# Side-chain substitutions in a minibinder against ankyrin repeat domain-containing 45

This site on ankyrin repeat domain-containing 45, from Cyprinidae, poses a mixed chemical problem: a binder must cover leucines, alanines and a valine while accommodating the polar and charged groups beside them. The starting design is a 64-residue minibinder with two helices. All structures and binding changes described here are computed, not measured, and may be mistaken.

Target sequence: MWGQLDTLKTLVELNADFQAINFRGEKAVDVARRYGKLDCAEYLAWAEAKQSLQAFIQDVRDVIADPEKVQGKLSKEDKTVCINTCSAKSDWIHNTKNATIQDFSEQKKHLEDVLAPILLKLNTQCEN

Starting design and initial lead: DEKDDLIDLIAIFIYLYIQIYKSIIKKAKKSGDPEEAKKLLKKLKKSMFETLKELFEELEAILA

Here is the predicted structure of the unmutated complex.
């Protein structure tokens, strides 16, 4: 027997775009919360927090792999820090069974803090 | 309004199902292996019917 939560989990696991905005400018999580489907809303918020960390990891990996974005501004040590820190966060996601929304946010914050001085080197030109 | 909120929720499930249906069909066409896709679509069709039935019954209950 399929429940609404089980169905939602299946669709998200199959890579449905649960962050798409409806005609009112609302995400699925907002609608679920308004109607009182709190288990669905909690799952969607969790999935968003997880996806936000995963997206940042992928963004960093994409940047350091692209010579046009790096333009020789990163040392070998800088690239190693990016690679190792991203790998550590990916491993954390894979190995942590009961991560909370706050856990994902803290992991993302830590990753951002560690990488900020390195990534600033790439954007110095654009800042000014 | 509770009724409008439920209709919006129904629309979300329909949208997610359509997205996944399109993705599965596109992948099956490129791979040339439709049998796994047919099996998955059959499961998703059953899931869609059960979920939408429950939500429409809830809508009817609001109107009662």
């Amino acid at each position: 027997m399929w429940g609404q939560l089980d169905t939602l989990k299946t669709l998200v696991e199959l890579n449905a775009d649960f962050q798409a905005i409806n005609f009112r400018g609302e995400k699925a999580v907002d609608v679920a919360r308004r109607y009182g489907k709190l288990d669905c809303a909690e799952y969607l918020a969790w999935a968003e927090a997880k996806q936000s960390l995963q997206a940042f990891i992928q963004d960093v990996r994409d940047v350091i792999a692209d010579p046009e974005k790096v333009q020789g501004k990163l040392s070998k040590e800088d690239k190693t820090v990016c690679i190792n820190t991203c790998s550590a966060k990916s491993d954390w996601i894979h190995n942590t069974k009961n991560a909370t929304i706050q856990d994902f946010s803290e992991q993302k914050k830590h990753l951002e803090d560690v990488l900020a001085p390195i990534l600033l080197k790439l954007n110095t030109q654009c800042e000014n | 309004d509770e009724k409008d909120d439920l209709i919006d929720l129904i629309a979300i499930f329909i949208y997610l199902y359509i997205q996944i249906y399109k993705s599965i069909i596109k992948k099956a066409k490129k791979s040339g292996d439709p049998e796994e896709a047919k099996k998955l679509l059959k499961k998703l069709k059953k899931s869609m019917f059960e979920t939408l039935k429950e939500l429409f019954e809830e809508l009817e209950a609001i109107l009662a």

## Variant 1

Binder leucine 6, which rests against target Tyr35, changes to valine, and phenylalanine 13, against target Thr7 and Leu8, changes to alanine. Predicted affinity decreases, and no reliable binding geometry emerges. Both substitutions remove nonpolar surface, so either could be responsible.

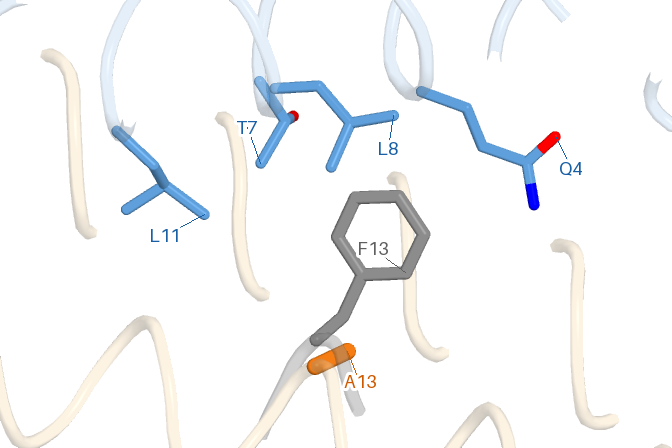
Phenylalanine 13 to alanine, with the old side chain gray, the new one orange, and target Gln4, Thr7, Leu8 and Leu11 blue. Dashes in these pictures mark polar contacts in a single prediction; the text counts only contacts that most of the models share.

## Variant 2

Leucine 9 to isoleucine reshapes a side chain touching target Tyr35 and Lys37. Predicted affinity falls, and the binder cannot be placed with confidence. Size is unchanged, so branching nearer the backbone probably fits less well.

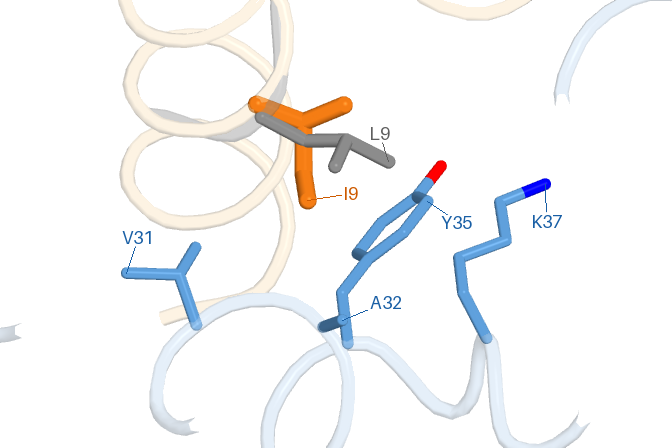
Leucine 9 to isoleucine, near target Val31, Ala32, Tyr35 and Lys37.

## Variant 3

This variant combines tyrosine 17 to tryptophan, glutamine 19 to arginine and isoleucine 20 to phenylalanine. Tyr17 contacts target Thr7 and Leu11, Gln19 grazes target Asp17, and Ile20 meets target Leu11, Leu14 and Ala16. Predicted affinity decreases, leaving the complex poorly defined. Three larger side chains may crowd the interface.

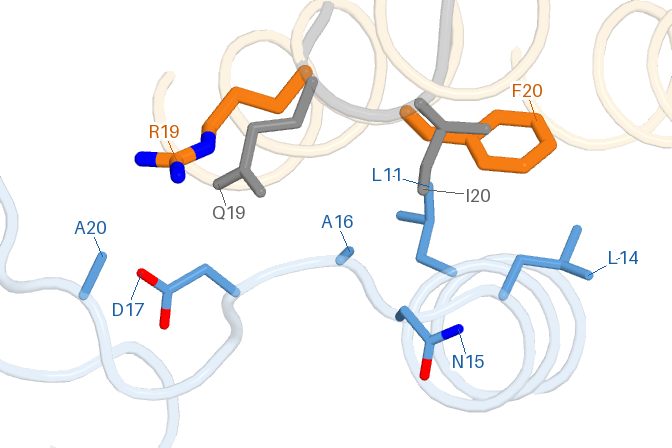
Isoleucine 20 to phenylalanine and glutamine 19 to arginine, near target Leu11, Leu14, Ala16 and Asp17.

## Variant 4

Aspartate 5 to glutamate lengthens a residue that lies against target Arg34 and Tyr35 and forms a salt bridge with the arginine. Although the charge is preserved, predicted affinity falls. No dependable structure is available to explain why.

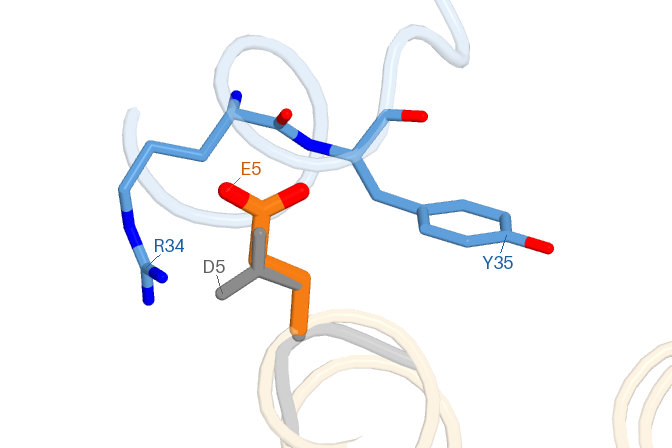
Aspartate 5 to glutamate, overlaid on the earlier design's pose beside target Arg34 and Tyr35.

## Variant 5

Isoleucine 20 to alanine is paired with glutamate 58 to lysine. Ile20 covers target Leu11, Leu14 and Ala16, while Glu58 touches and hydrogen-bonds to target Tyr35 and forms a salt bridge with target Lys37. Predicted affinity decreases, and the binder's placement becomes uncertain. Repulsion between the two lysines is plausible, although the substitutions are not separated.

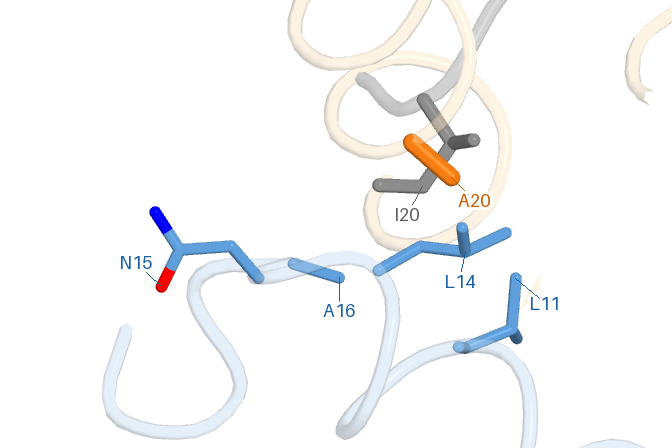
Isoleucine 20 to alanine, near target Leu11, Leu14, Asn15 and Ala16.

## Variant 6

Glutamate 58 to aspartate shortens the same partner of target Tyr35 and Lys37. The result is a fall in predicted affinity, without a trustworthy bound arrangement. The carboxylate may need glutamate's length to reach both residues.

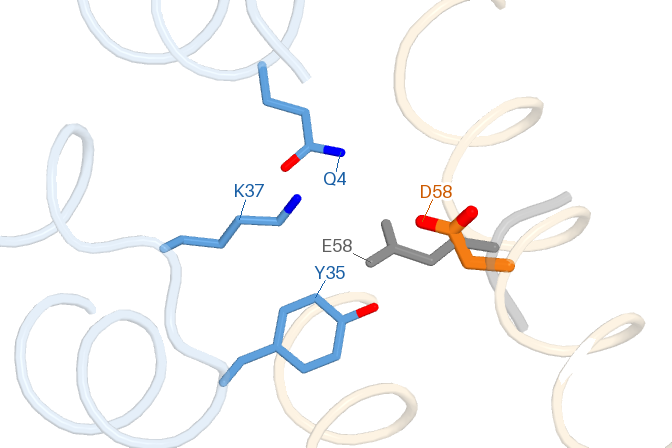
Glutamate 58 to aspartate, near target Gln4, Tyr35 and Lys37.

## Variant 7

Leucine 16 to phenylalanine accompanies isoleucine 20 to alanine. Leu16 contacts target Leu11, Ala16 and Phe18, and Ile20, one turn along, contacts target Leu11, Leu14 and Ala16. Predicted affinity rises sharply, and this variant replaces the starting design as the current lead.

Phe16 keeps leucine's partners and adds target Leu8 and Ala28, while Ala20 still touches target Leu11 and Leu14. Binder Ser23 gains a hydrogen bond to the backbone of target Leu14, although binder Tyr17 loses its packing. Redistributing bulk may let the helix settle differently, but neither substitution can be credited alone.

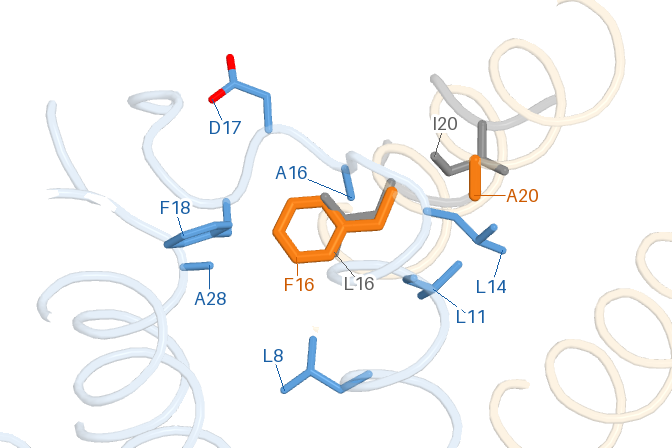
Leucine 16 to phenylalanine and isoleucine 20 to alanine, near target Leu8, Leu11, Leu14, Ala16, Phe18 and Ala28.

## Variant 8

The substitutions are aspartate 5 to glutamate, phenylalanine 13 to leucine and glutamine 19 to asparagine. In the current lead, Asp5 pairs with target Arg34, Phe13 covers target Thr7, Leu8 and Leu11, and Gln19 touches target Ala16. Predicted affinity decreases steeply, and no convincing complex forms in the model. Losing the broad ring at position 13 may matter, but the other changes could contribute.

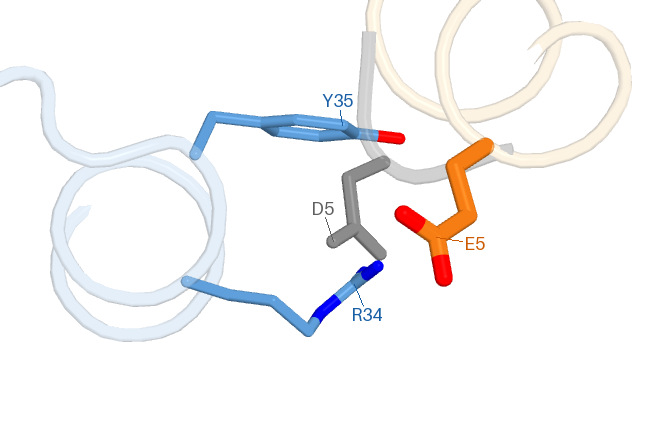
Aspartate 5 to glutamate, beside target Arg34 and Tyr35.

## Variant 9

Tyrosine 17 to phenylalanine, glutamine 19 to serine and alanine 64 to asparagine are made together. Tyr17 only brushes target Leu11, Gln19 rests on target Ala16, and Ala64 has no lasting target contact. Predicted affinity increases, and all three pass into the current lead.

Phe17 lies against target Thr7 and Leu11. Ser19 hydrogen-bonds to the backbone of target Asp17, and binder Tyr15 also gains a hydrogen bond to that residue. Asn64 remains unengaged. A short polar side chain by the loop and a less polar ring by the leucine could both help.

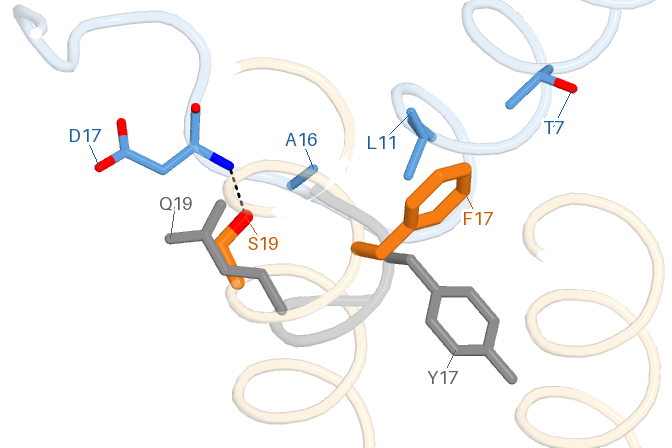
Glutamine 19 to serine and tyrosine 17 to phenylalanine, near target Thr7, Leu11, Ala16 and Asp17.

## Variant 10

Phenylalanine 16 to leucine restores the original residue, removing a ring that touches target Leu8, Leu11, Asp17, Phe18, Ala28 and Leu44. Predicted affinity rises, making this the current lead.

Leu16 meets only target Leu11, Ala16 and Phe18, and binder Ser19 shifts its packing from target Asp17 to Ala16. The narrower contact does not itself explain the gain. Leucine may fit more comfortably now that neighboring positions have changed.

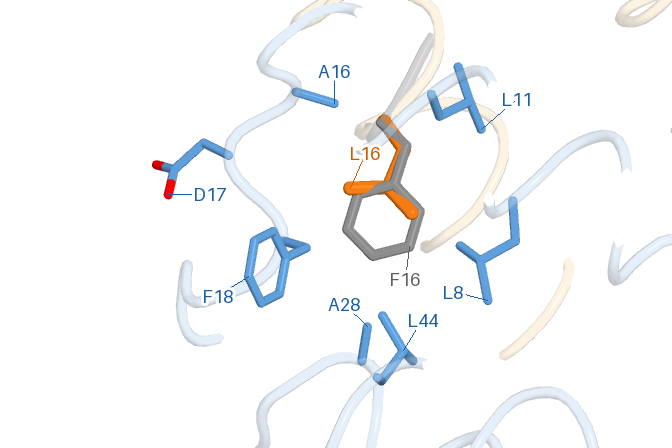
Phenylalanine 16 to leucine, among target Leu8, Leu11, Ala16, Asp17, Phe18, Ala28 and Leu44.

## Variant 11

Threonine 51 to glycine removes a second-helix side chain that touches and hydrogen-bonds to target Thr7. Predicted affinity falls. Gly51 scarcely reaches target Gln4 and Thr7, and binder Phe17 loses its packing, although binder Lys43 gains a salt bridge to target Glu13. The missing hydrogen bond and glycine's low helix propensity are both plausible causes.

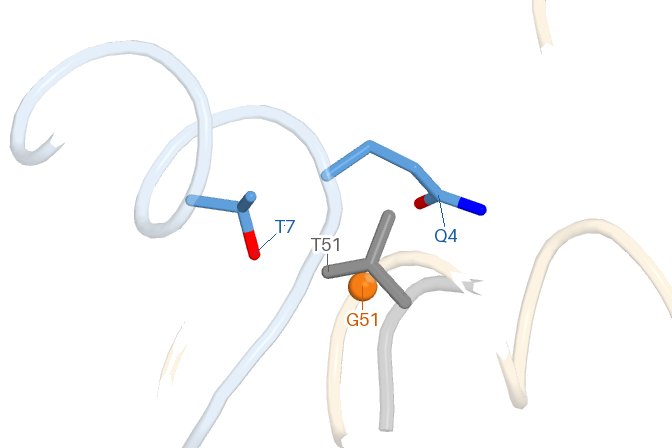
Threonine 51 to glycine, near target Gln4 and Thr7.

## Variant 12

Leucine 9 to isoleucine is tested in the current lead, where Leu9 contacts target Val31, Tyr35 and Lys37. A decrease in predicted affinity follows. Ile9 retains only Tyr35, and binder Glu58 loses its salt bridge to target Lys37. Together with variant 2, this suggests that leucine's shape matters here.

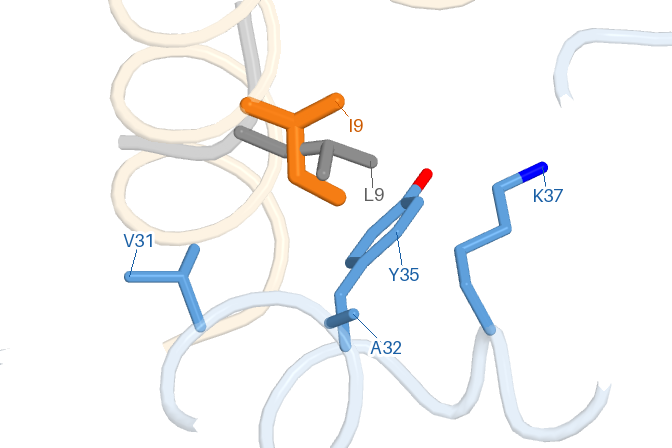
Leucine 9 to isoleucine, beside target Val31, Ala32, Tyr35 and Lys37.

## Variant 13

Aspartate 5 to glutamate joins lysine 27 to glutamate and glutamate 50 to arginine. Of the original residues, only Asp5 steadily contacts the target, at Arg34 and Tyr35. Predicted affinity is essentially unchanged, and the current lead stays.

Glu5 preserves those contacts, including the salt bridge, Glu27 has no steady partner, and Arg50 hydrogen-bonds to target Thr7. Glutamate at position 5 may be tolerated in this background, or its cost may be offset.

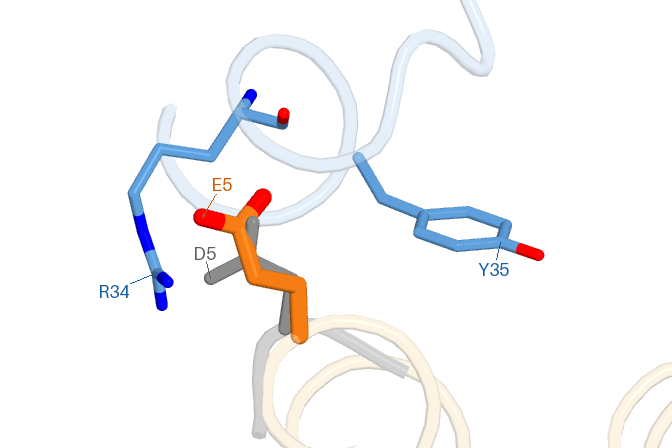
Aspartate 5 to glutamate, near target Arg34 and Tyr35.

## Variant 14

Leucine 55 to phenylalanine enlarges a side chain lying against target Gln4. Predicted affinity holds about level, and the substitution is not carried forward. Phe55 still meets only Gln4, so the ring probably finds little extra surface to bury.

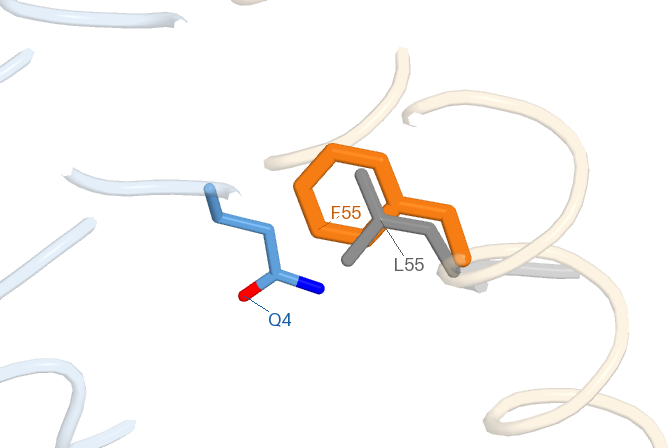
Leucine 55 to phenylalanine, beside target Gln4.

## Variant 15

Isoleucine 12 to arginine is combined with alanine 20 to leucine. Ile12 sits on target Ala28 and Val31, while Ala20 now only skims target Leu11, Leu14 and Ala16. Predicted affinity falls sharply, with no well-defined binding mode. A charge on a nonpolar patch is probably costly, and renewed bulk at position 20 may also interfere.

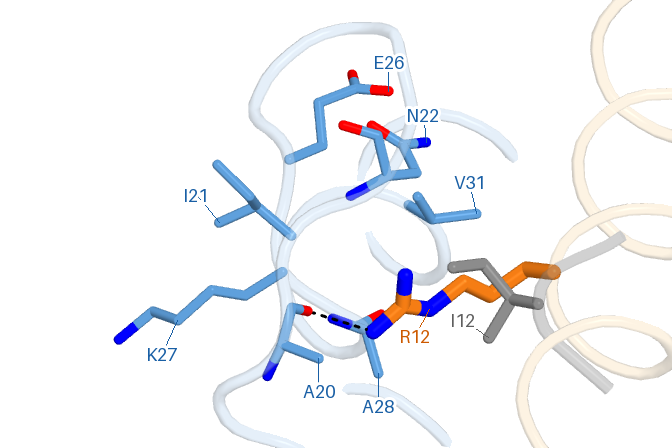
Isoleucine 12 to arginine, near target Ala20, Glu26, Ala28 and Val31.

## Variant 16

Threonine 51 to isoleucine replaces the hydrogen-bond partner of target Thr7 with a similarly branched, nonpolar residue. Predicted affinity decreases greatly. Ile51 touches target Gln4 and Thr7 without the hydrogen bond, and binder Leu55 loses contact with that glutamine. Both replacements at position 51 point to a useful hydroxyl, and isoleucine's bulk may add a further penalty.

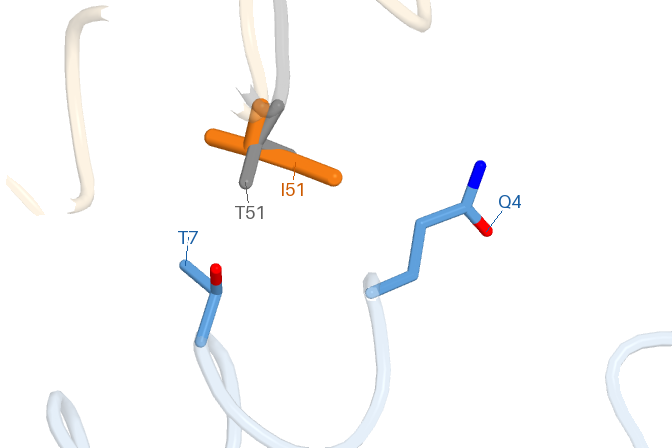
Threonine 51 to isoleucine, near target Gln4 and Thr7.

## The final design and the target's preferences

Variant 10 is the best design overall, with predicted affinity far above the start. It carries tyrosine 17 to phenylalanine, glutamine 19 to serine, isoleucine 20 to alanine and alanine 64 to asparagine.

Final sequence: DEKDDLIDLIAIFIYLFISAYKSIIKKAKKSGDPEEAKKLLKKLKKSMFETLKELFEELEAILN

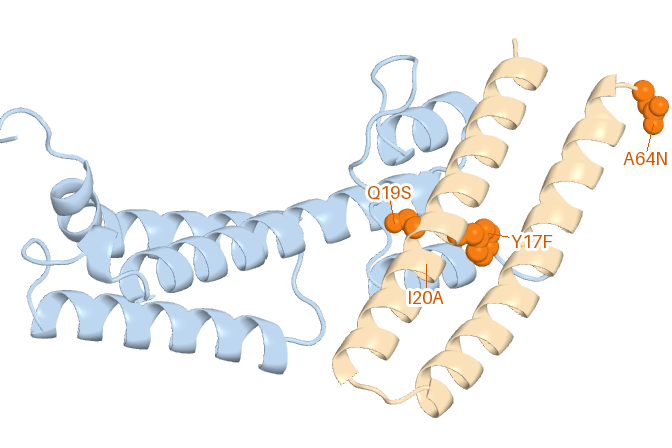
The final complex, with the target pale blue, the binder pale orange and side chains that differ from the start as orange spheres.

The predictions favor a nonpolar face on the binder's first helix, where Leu9, Ile12, Phe13, Leu16 and Phe17 cover the target surface around Leu8, Leu11, Phe18, Ala28, Val31 and Tyr35. Leucine is preferred to isoleucine at position 9 and, in the final background, to phenylalanine at 16. Small residues at 19 and 20 appear to suit the adjoining target loop, although neither is tested alone.

Around this face, the favored design pairs binder Asp5 with target Arg34, and binder Asp8 with target Arg24 and Arg34. Binder Tyr15, Ser19 and Ser23 hydrogen-bond to the target stretch from Leu14 to Asp17. On the second helix, the predictions favor threonine's hydroxyl at 51 for target Thr7 and glutamate's reach at 58 for target Tyr35 and Lys37. They argue against removing that hydroxyl or shortening that acid and, less certainly because the changes come in combination, against shrinking Phe13, placing a charge at 12 or adding bulk at 20.